The target was the tRNA-splicing endonuclease subunit Sen2-2 from flowering plants (Mesangiospermae), part of the enzyme that cuts introns out of precursor tRNAs.

The target sequence, which may represent a single domain, was: MAPRWKWKGAEAKALAEPISKSVSELQLSLAETESSGTLSSCNVLLAVEPEQAELLDRCCFGRLVLSAEKIKKWIQLSFEEAFFLHYNLKCIKISLQGRCLENEVDTWLYMKSKRPNFPMFFKAYSHLRSKNWVLRSGLQYGVDFVAYRHHPSLVHSEYSVLVQSGDSDRLRVWSDIHCAVRLSGSVAKTLLTLYVNGNFKGEDVNLLVCLENFTVEEQTISRWSPELSREDQSTNSKQHVPNVSNLNTL

The starting design, a 66-residue minibinder, was: QSQEIQIRQDGGELILRVTNDNGKVEIYRARADSDVVIDLHSGRPRLSARRDGDRDRLPIEVVEED

Predicted structure:
């Protein structure tokens, strides 16, 4: 599926860089300066050079916090963003109350203690990031994330993302599914559900290696419009659905 | 693993068109009712009534599309 470019497509495409290239450049820059973020109860605050703030913005990690300081830029990262930079890209350190957490396990346990569902959401986040999706908060749309193929200044988002587990009650009633699909379509997005399979209640979730045992299943949900096909091929508006007498039962 | 699910409500009928990883297409049909429960995460959709006295298992129609 081709990206939905915001401008004249050739102009927007000419400005787009591969996200993987920009992420590699960011990774190298942050690792060289041994950049460190400070944990709070709900986010991580990272102080960086202005050039690094531009790279973070280009890769869509975090958001700039306004400050009177002219030498350093302050970037607010979600737990998912911060842990991805720390654990997957290994390009930032994370500290709590001025003390650098010595290992990734301590950071993982802290974040889980503040958000019990963090492991599930982090697996979904890292899954999409590994496929080079750009992710932003979906809160304004009543979803968990919105996903872009390139920088949001160049393209419209493609997915409204809902994260679920096998025990989830989300999207189980037809009216809720129908409403969620209509809401996504009204802003020209496809609903993407991610099912994260794993044991989130056992002791194994306290071991960071649990991420290797989690799996993610993807489902796209959209409105079926057979009328578009028939408008191209037929003057008859009536559509025949499959005859019940031809049912193949399992 | 991935699935593409297309939905439609046509009058009093709901329709799910599921395209699986192997390219097989299955069509599920039921009465459009806010009480219909749909389990989408088990590989095949399951449709049931939440509190229905009717016969609740709906016929599954499988149509292979060329």
């Amino acid at each position: 599926m081709a990206p939905r470019w915001k401008w004249k497509g050739a102009e927007a495409k000419a400005l787009a860089e591969p996200i993987s290239k920009s992420v590699s450049e960011l990774q190298l820059s942050l690792a060289e300066t041994e950049s460190s973020g400070t944990l709070s109860s709900c986010n991580v605050l990272l102080a960086v050079e202005p050039e690094q703030a531009e790279l973070l913005d280009r890769c869509c990690f975090g958001r700039l916090v306004l400050s009177a300081e002219k030498i350093k830029k302050w970037i607010q990262l979600s737990f998912e963003e911060a842990f991805f930079l720390h654990y997957n890209l290994k390009c930032i350190k994370i500290s709590l109350q001025g003390r650098c957490l010595e290992n990734e396990v301590d950071t993982w346990l802290y974040m889980k203690s503040k958000r019990p569902n963090f492991p599930m959401f982090f697996k979904a986040y890292s899954h999409l990031r590994s496929k080079n999706w750009v992710l932003r908060s979906g809160l304004q749309y009543g979803v968990d994330f919105v996903a872009y193929r390139h920088h949001p200044s160049l393209v419209h988002s493609e997915y409204s993302v809902l994260v679920q587990s096998g025990d989830s009650d989300r999207l189980r009633v037809w009216s809720d599914i129908h409403c969620a699909v209509r809401l996504s379509g009204s802003v020209a997005k496809t609903l993407l559900t991610l099912y994260v399979n794993g044991n989130f209640k056992g002791e194994d979730v306290n071991l960071l290696v649990c991420l290797e045992n989690f799996t993610v299943e993807e489902q796209t949900i959209s409105r079926w419009s057979p009328e578009l096909s028939r408008e191209d091929q037929s003057t008859n508006s009536k559509q025949h659905v499959p005859n019940v007498s031809n049912l193949n039962t399992l | 693993q991935s699935q593409e699910i297309q939905i439609r409500q046509d009058g009093g009928e709901l329709i799910l068109r599921v395209t699986n990883d192997n390219g097989k297409v299955e069509i599920y049909r039921a009465r459009a009712d806010s009480d219909v429960v749909i389990d989408l995460h088990s590989g095949r959709p399951r449709l049931s009534a939440r509190r229905d006295g009717d016969r609740d298992r709906l016929p599954i129609e499988v149509v292979e599309e060329d």

The site comprised a target strand running from Val216 to Arg223, the residues just beyond it, including Trp224, and a neighbouring loop and helix carrying Arg172 to Val181. The binder's first strand paired with the target strand through backbone hydrogen bonds. In what follows, residues numbered up to 66 belong to the binder and all higher numbers to the target.

All structures were predicted, and every effect on binding was computed from those models rather than measured. Each design was compared with the template, the best design up to that point, which at first was the starting design.

## Design 1: positions 7 and 29

With Ile7 to Met and Arg29 to Pro, the modelled interaction became much weaker, and both mutations were dropped. Ile7, in the first strand, had packed against Trp174, His178 and Val181. Methionine kept the backbone pairing and reached Ile177 and Ile221, but lost Val181, while Gln9 and Ile38 lost their hydrogen bonds to the target. Position 29 made no stable contact in either form, although proline could have disrupted the third strand, where it lay. Either mutation may have been responsible.

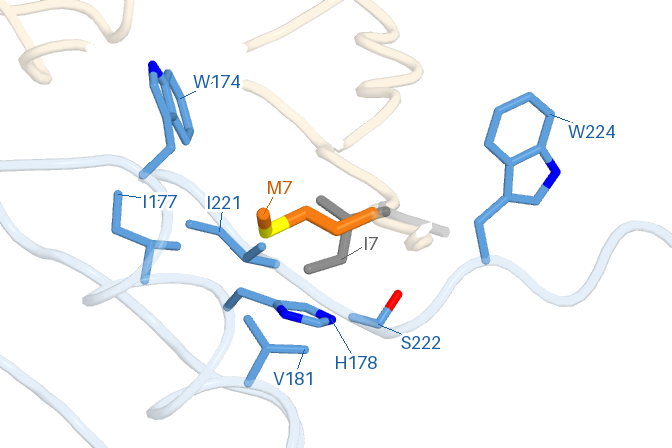
Ile7 to Met near Trp174, His178 and Val181, with the old side chain in gray, the new one in orange and target residues in blue. The close-ups each come from a single predicted structure, whose polar contacts are dashed; the text goes by what most predictions agree on, which may be fewer bonds.

## Design 2: positions 16 and 40

Leu16 to Asn, together with Leu40 to Lys, was predicted to bind far more weakly and was discarded. Leu16, in the second strand, had rested against Trp174, and the loop residue Leu40 had hydrogen-bonded to Gln219 through its backbone. The variant could not be placed reliably on the target, so its contacts were unknown. Replacing two hydrophobic side chains with polar ones may have disturbed the interface or the binder's own fold.

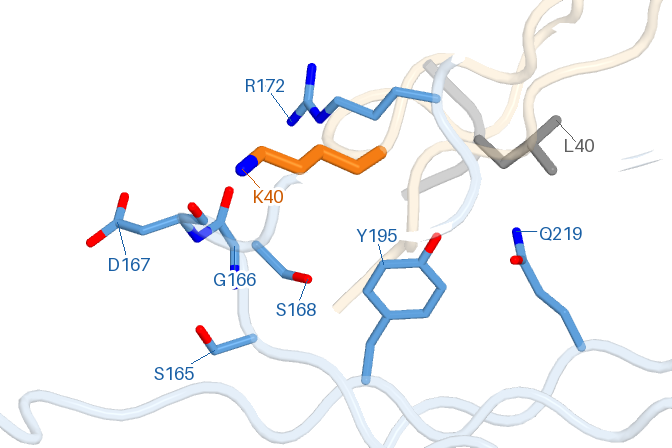
Leu40 to Lys, overlaid on the template's pose, near Arg172, Tyr195 and Gln219.

## Design 3: positions 41 and 44

The loop mutations His41 to Arg and Arg44 to Pro left predicted binding about the same, and the template stood. His41 had lain against Gly166 and Tyr195. Arginine retained Tyr195 and hydrogen-bonded to the Gly166 backbone, but brought its positive charge close to Arg172, which may have offset the new bond. Neither residue at position 44 engaged the target consistently.

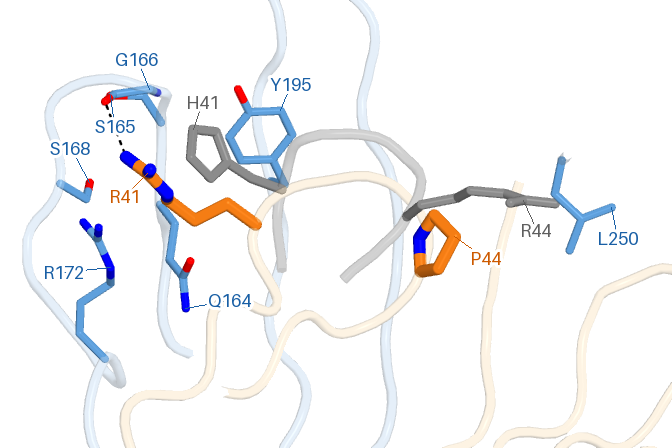
His41 to Arg and Arg44 to Pro, with Gly166, Arg172 and Tyr195.

## Design 4: position 36

Val36 to Ser made little difference to the modelled interaction and was not retained. This loop residue bonded to Trp174 backbone to backbone, which serine could do equally well. As the binder shifted, Ser34 gained hydrogen bonds to Ser175 and Leu40 met Ile177, whereas Leu16 lost Trp174 and His41 lost Gly166.

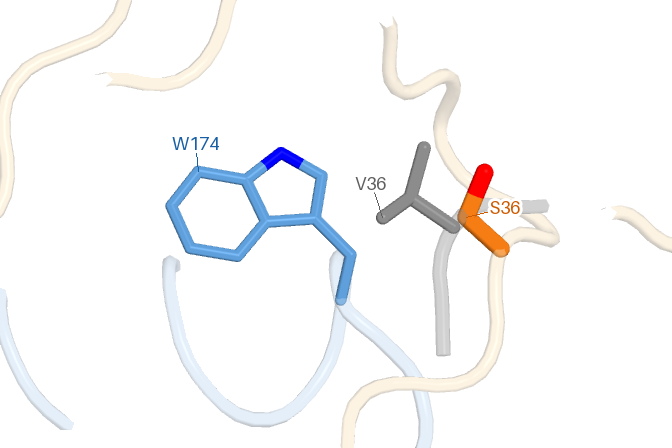
Val36 to Ser beside Trp174.

## Design 5: positions 27 and 38

Predicted binding was essentially unchanged by Ile27 to Leu and Ile38 to Leu, and neither was kept. In the third strand, Leu27 settled against Trp224, which isoleucine had only grazed. In the fourth, Leu38 reproduced the backbone bond to Arg172 and the packing with Trp174 and Ile177, as might be expected of a similar hydrophobic residue. Elsewhere, Ile7 reached Ile221 and Arg50 reached Val173, but Leu16 left Trp174.

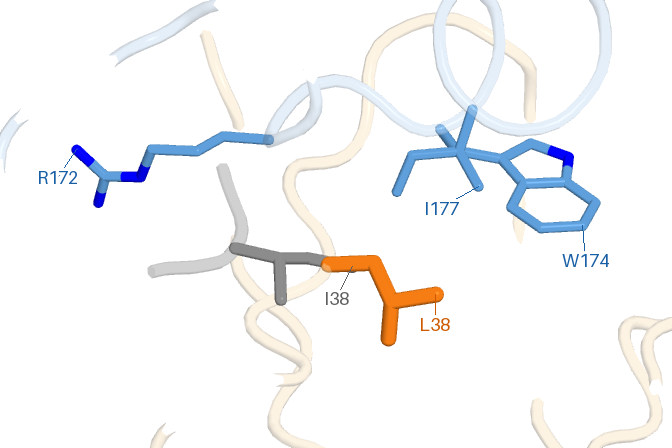
Ile38 to Leu with Arg172, Trp174 and Ile177.

## Design 6: position 17

After Arg17 to Asp, the modelled interface deteriorated, so arginine stayed. Its long side chain had extended from the second strand to lie against Trp224, which aspartate hardly reached. The contacts of Ile15 with Trp224, Arg8 with Pro226 and Gln9 with Trp174 also disappeared. An aromatic ring generally favours a long, cationic neighbour over a short, anionic one, which could explain the loss.

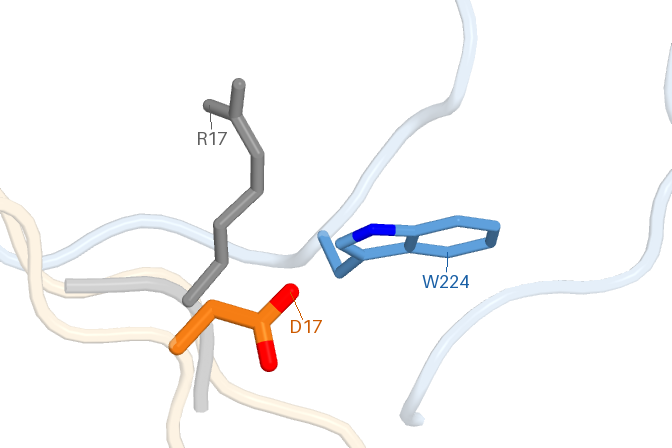
Arg17 to Asp beside Trp224.

## Design 7: positions 2 and 39

The design carrying Ser2 to Lys and Asp39 to Glu was predicted to bind about as well as the template, which remained in place. Lys2, in the first strand, touched Glu218 as serine had, without forming a salt bridge. Glu39, in the fourth, stayed as marginal to Arg172 as aspartate had been. Ser42 gained a backbone hydrogen bond to Glu217, with no evident net benefit.

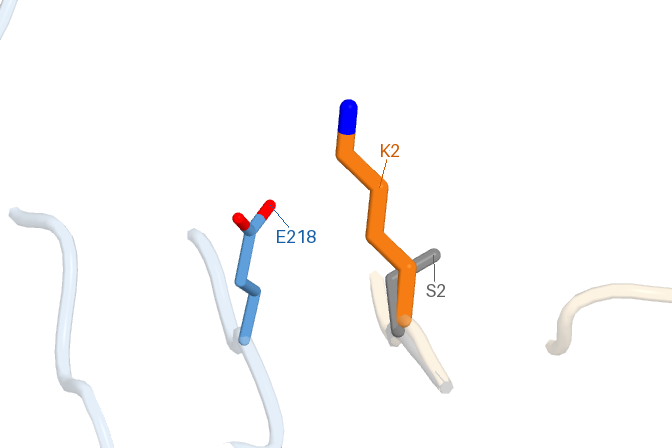
Ser2 to Lys beside Glu218.

## Design 8: positions 9 and 61

Gln9 to Tyr and Glu61 to Gln gave a design predicted to bind worse, and it was set aside. At the end of the first strand, tyrosine replaced the hydrogen bond to Trp174 with packing. Ile7 gained Ile221 but lost His178 and Val181, and Leu16 lost Trp174, suggesting that the bulky ring displaced its neighbours. However, Gln61 also gave up the faint contacts of Glu61 with Pro242, Asn243 and Val244, so the cause was not isolated.

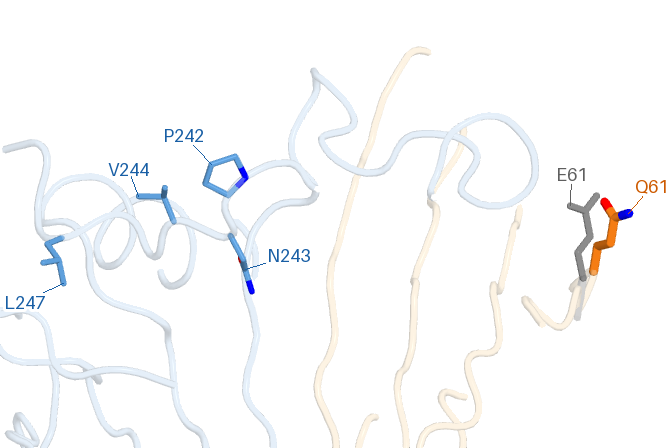
Glu61 to Gln near Pro242, Asn243 and Val244.

## Design 9: position 16

Leu16 to Glu weakened the modelled interaction and was rejected. Glutamate did not maintain leucine's contact with Trp174. Val36 and Leu47 moved against that ring, while Leu40 lost its bond to Gln219. A carboxylate was probably ill suited to this hydrophobic environment, in keeping with the result for the design containing Asn16.

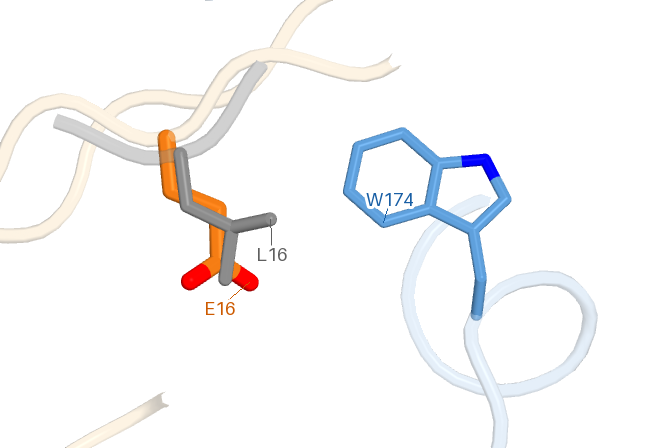
Leu16 to Glu beside Trp174.

## Design 10: position 3

Gln3 to His had no appreciable effect on predicted binding and was not adopted. Histidine packed against Gln219 instead of hydrogen-bonding to it, and Ile7 gained Ile177. The backbone bonds to Glu218 and Thr220 survived, suggesting that strand pairing mattered more here than the side-chain bond.

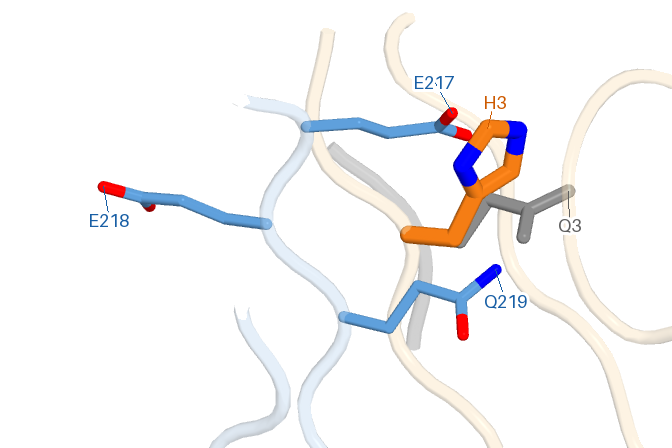
Gln3 to His near Glu218 and Gln219, with the template overlaid on the new pose.

## Design 11: positions 14 and 17

With Leu14 to Phe and Arg17 to Lys, both in the second strand, the modelled interface held roughly level, and the template was unchanged. Phe14 still packed on Trp174 and Lys17 on Trp224, although Val36 lost its backbone bond to Trp174. Unlike aspartate, lysine preserved length and positive charge, supporting the inference that one or both mattered at position 17.

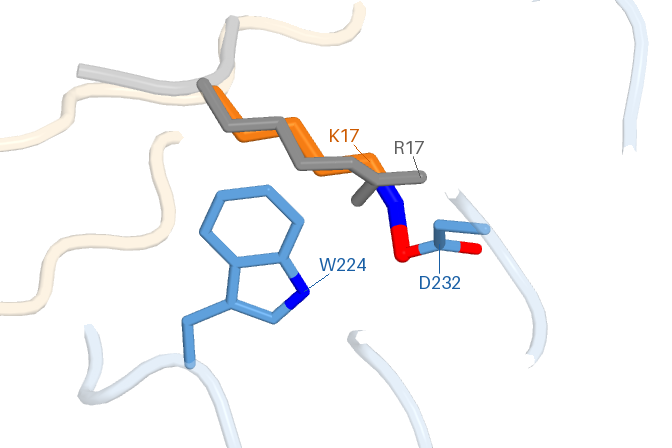
Arg17 to Lys near Trp224 and Asp232, with the template overlaid on the new pose.

## Design 12: positions 16 and 50

The combination of Leu16 to Met and Arg50 to Pro was predicted to bind more weakly and was abandoned. Methionine only brushed Trp174, proline removed a slight loop contact with Val173, and His41 lost Gly166. Since methionine is also hydrophobic, position 16 may have required leucine's branched shape, but the proline could equally have caused the decline.

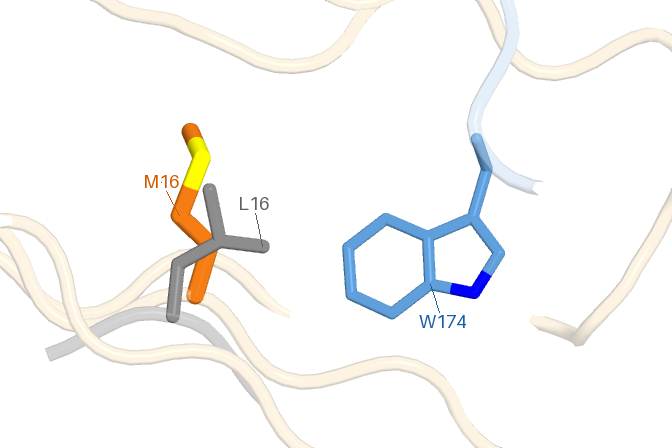
Leu16 to Met beside Trp174.

## Design 13: position 41

His41 to Tyr left the modelled interaction much as it was, so histidine remained. Tyrosine kept Gly166 and Tyr195 and added both packing and a hydrogen bond with Asn197. As with arginine, extra contacts from this loop brought no clear gain.

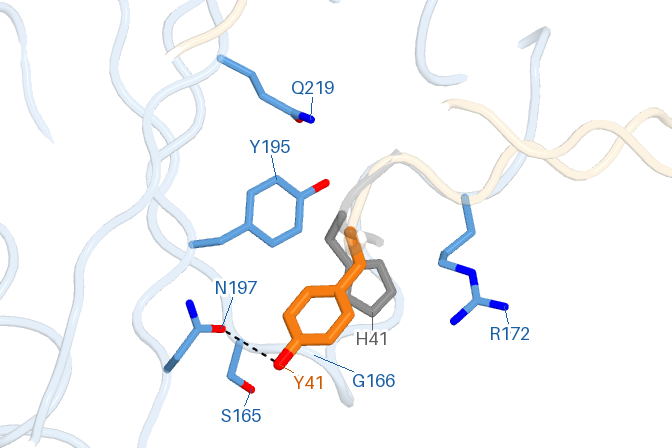
His41 to Tyr with Gly166, Tyr195 and Asn197.

## Design 14: position 5

On changing Ile5 to Met, the modelled interface deteriorated, and isoleucine was retained. Both residues packed on Gln219 and Ile221 and paired with the backbone of Thr220 and Ser222. Ile7 gained Ile177 and Ile221, and His41 lost Gly166, so the contacts offered no clear explanation. Isoleucine, being β-branched, may have supported the first strand better than flexible methionine.

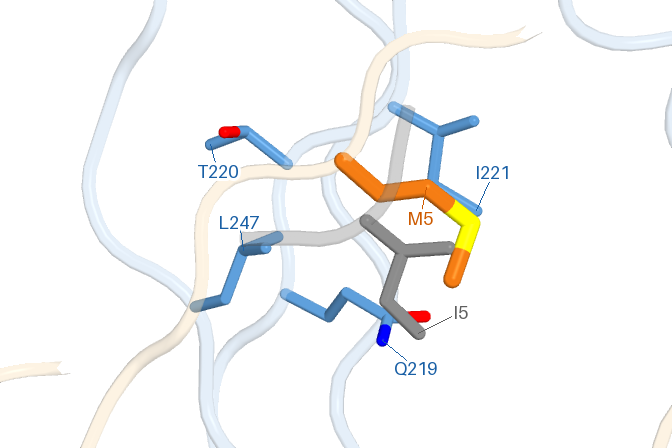
Ile5 to Met with Gln219, Thr220 and Ile221.

## Design 15: position 60

Ile60 to Met was predicted to bind more tightly, and this design became the template. Neither side chain at this loop position made lasting contact with the target. The binder shifted so that Ile7 reached Ile177 and Ile221 and Arg50 reached Val173, while His41 lost Gly166. The effect was presumably indirect, and these contacts alone did not explain it, since similar changes had accompanied Ile5 to Met.

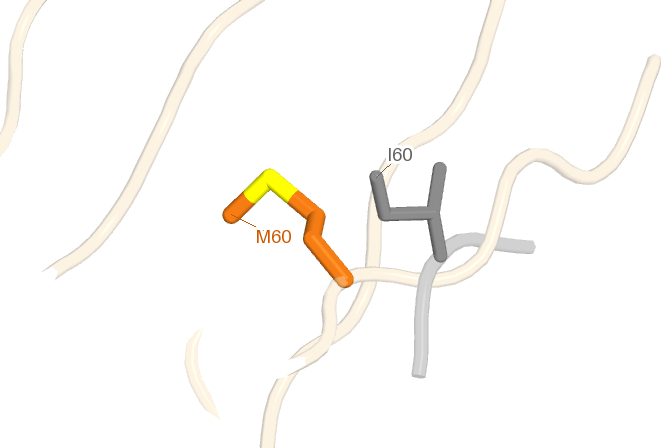
Ile60 to Met, with no target residue near enough to be shown.

## Design 16: positions 2 and 38

Added to the Met60 template, Ser2 to His and Ile38 to Val made the modelled interaction much stronger, and both were kept. His2 added a hydrogen bond to its packing with Glu218. Val38 preserved the backbone bond to Arg172 and packed against Val173, Trp174 and Ile177, where Ile38 in this template had packed only against Trp174. Asp35 also gained contact with Val173 and hydrogen bonds to the backbone of Trp174 and Ser175. The smaller valine may have let this region sit closer, but the two mutations were not tested separately.

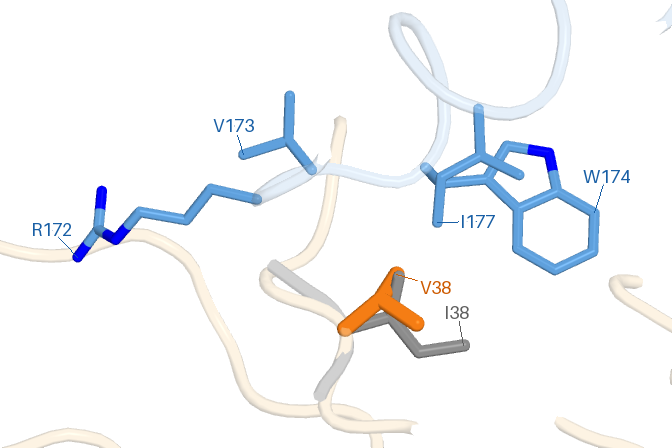
Ile38 to Val with Arg172, Val173, Trp174 and Ile177.

## Requirements of the site

The best design carried Ser2 to His, Ile38 to Val and Ile60 to Met. It had a confidently modelled interface and was predicted to bind far better than the starting design.

Its sequence was: QHQEIQIRQDGGELILRVTNDNGKVEIYRARADSDVVVDLHSGRPRLSARRDGDRDRLPMEVVEED

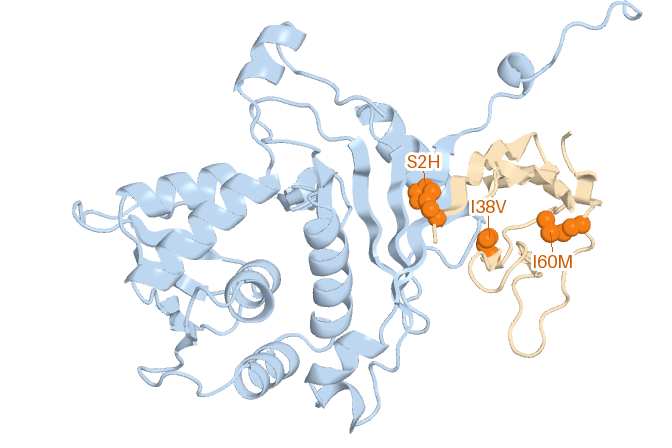
The final complex, with the target in pale blue, the binder in pale orange and the mutated side chains as orange spheres.

The predictions favoured a binder whose first strand paired with the target from Glu218 to Trp224, with isoleucine at positions 5 and 7 facing Ile221 and the adjacent helix. Around Trp174, they favoured leucine at 16, a hydrophobic residue at 14 and a hydrogen-bonding glutamine at 9, while Trp224 was suited by a long, basic residue at 17. The best predicted binding combined histidine at 2, bonded to Glu218, with a compact valine at 38 and, for unclear reasons, methionine at 60. Positions 3, 36 and 41 tolerated the substitutions tried.

The predictions argued against acidic residues at 16 or 17 and methionine at 5. With less certainty, because these came in paired mutations, they also disfavoured methionine at 7, tyrosine at 9, asparagine or methionine at 16, lysine at 40 and proline at 29 or 50.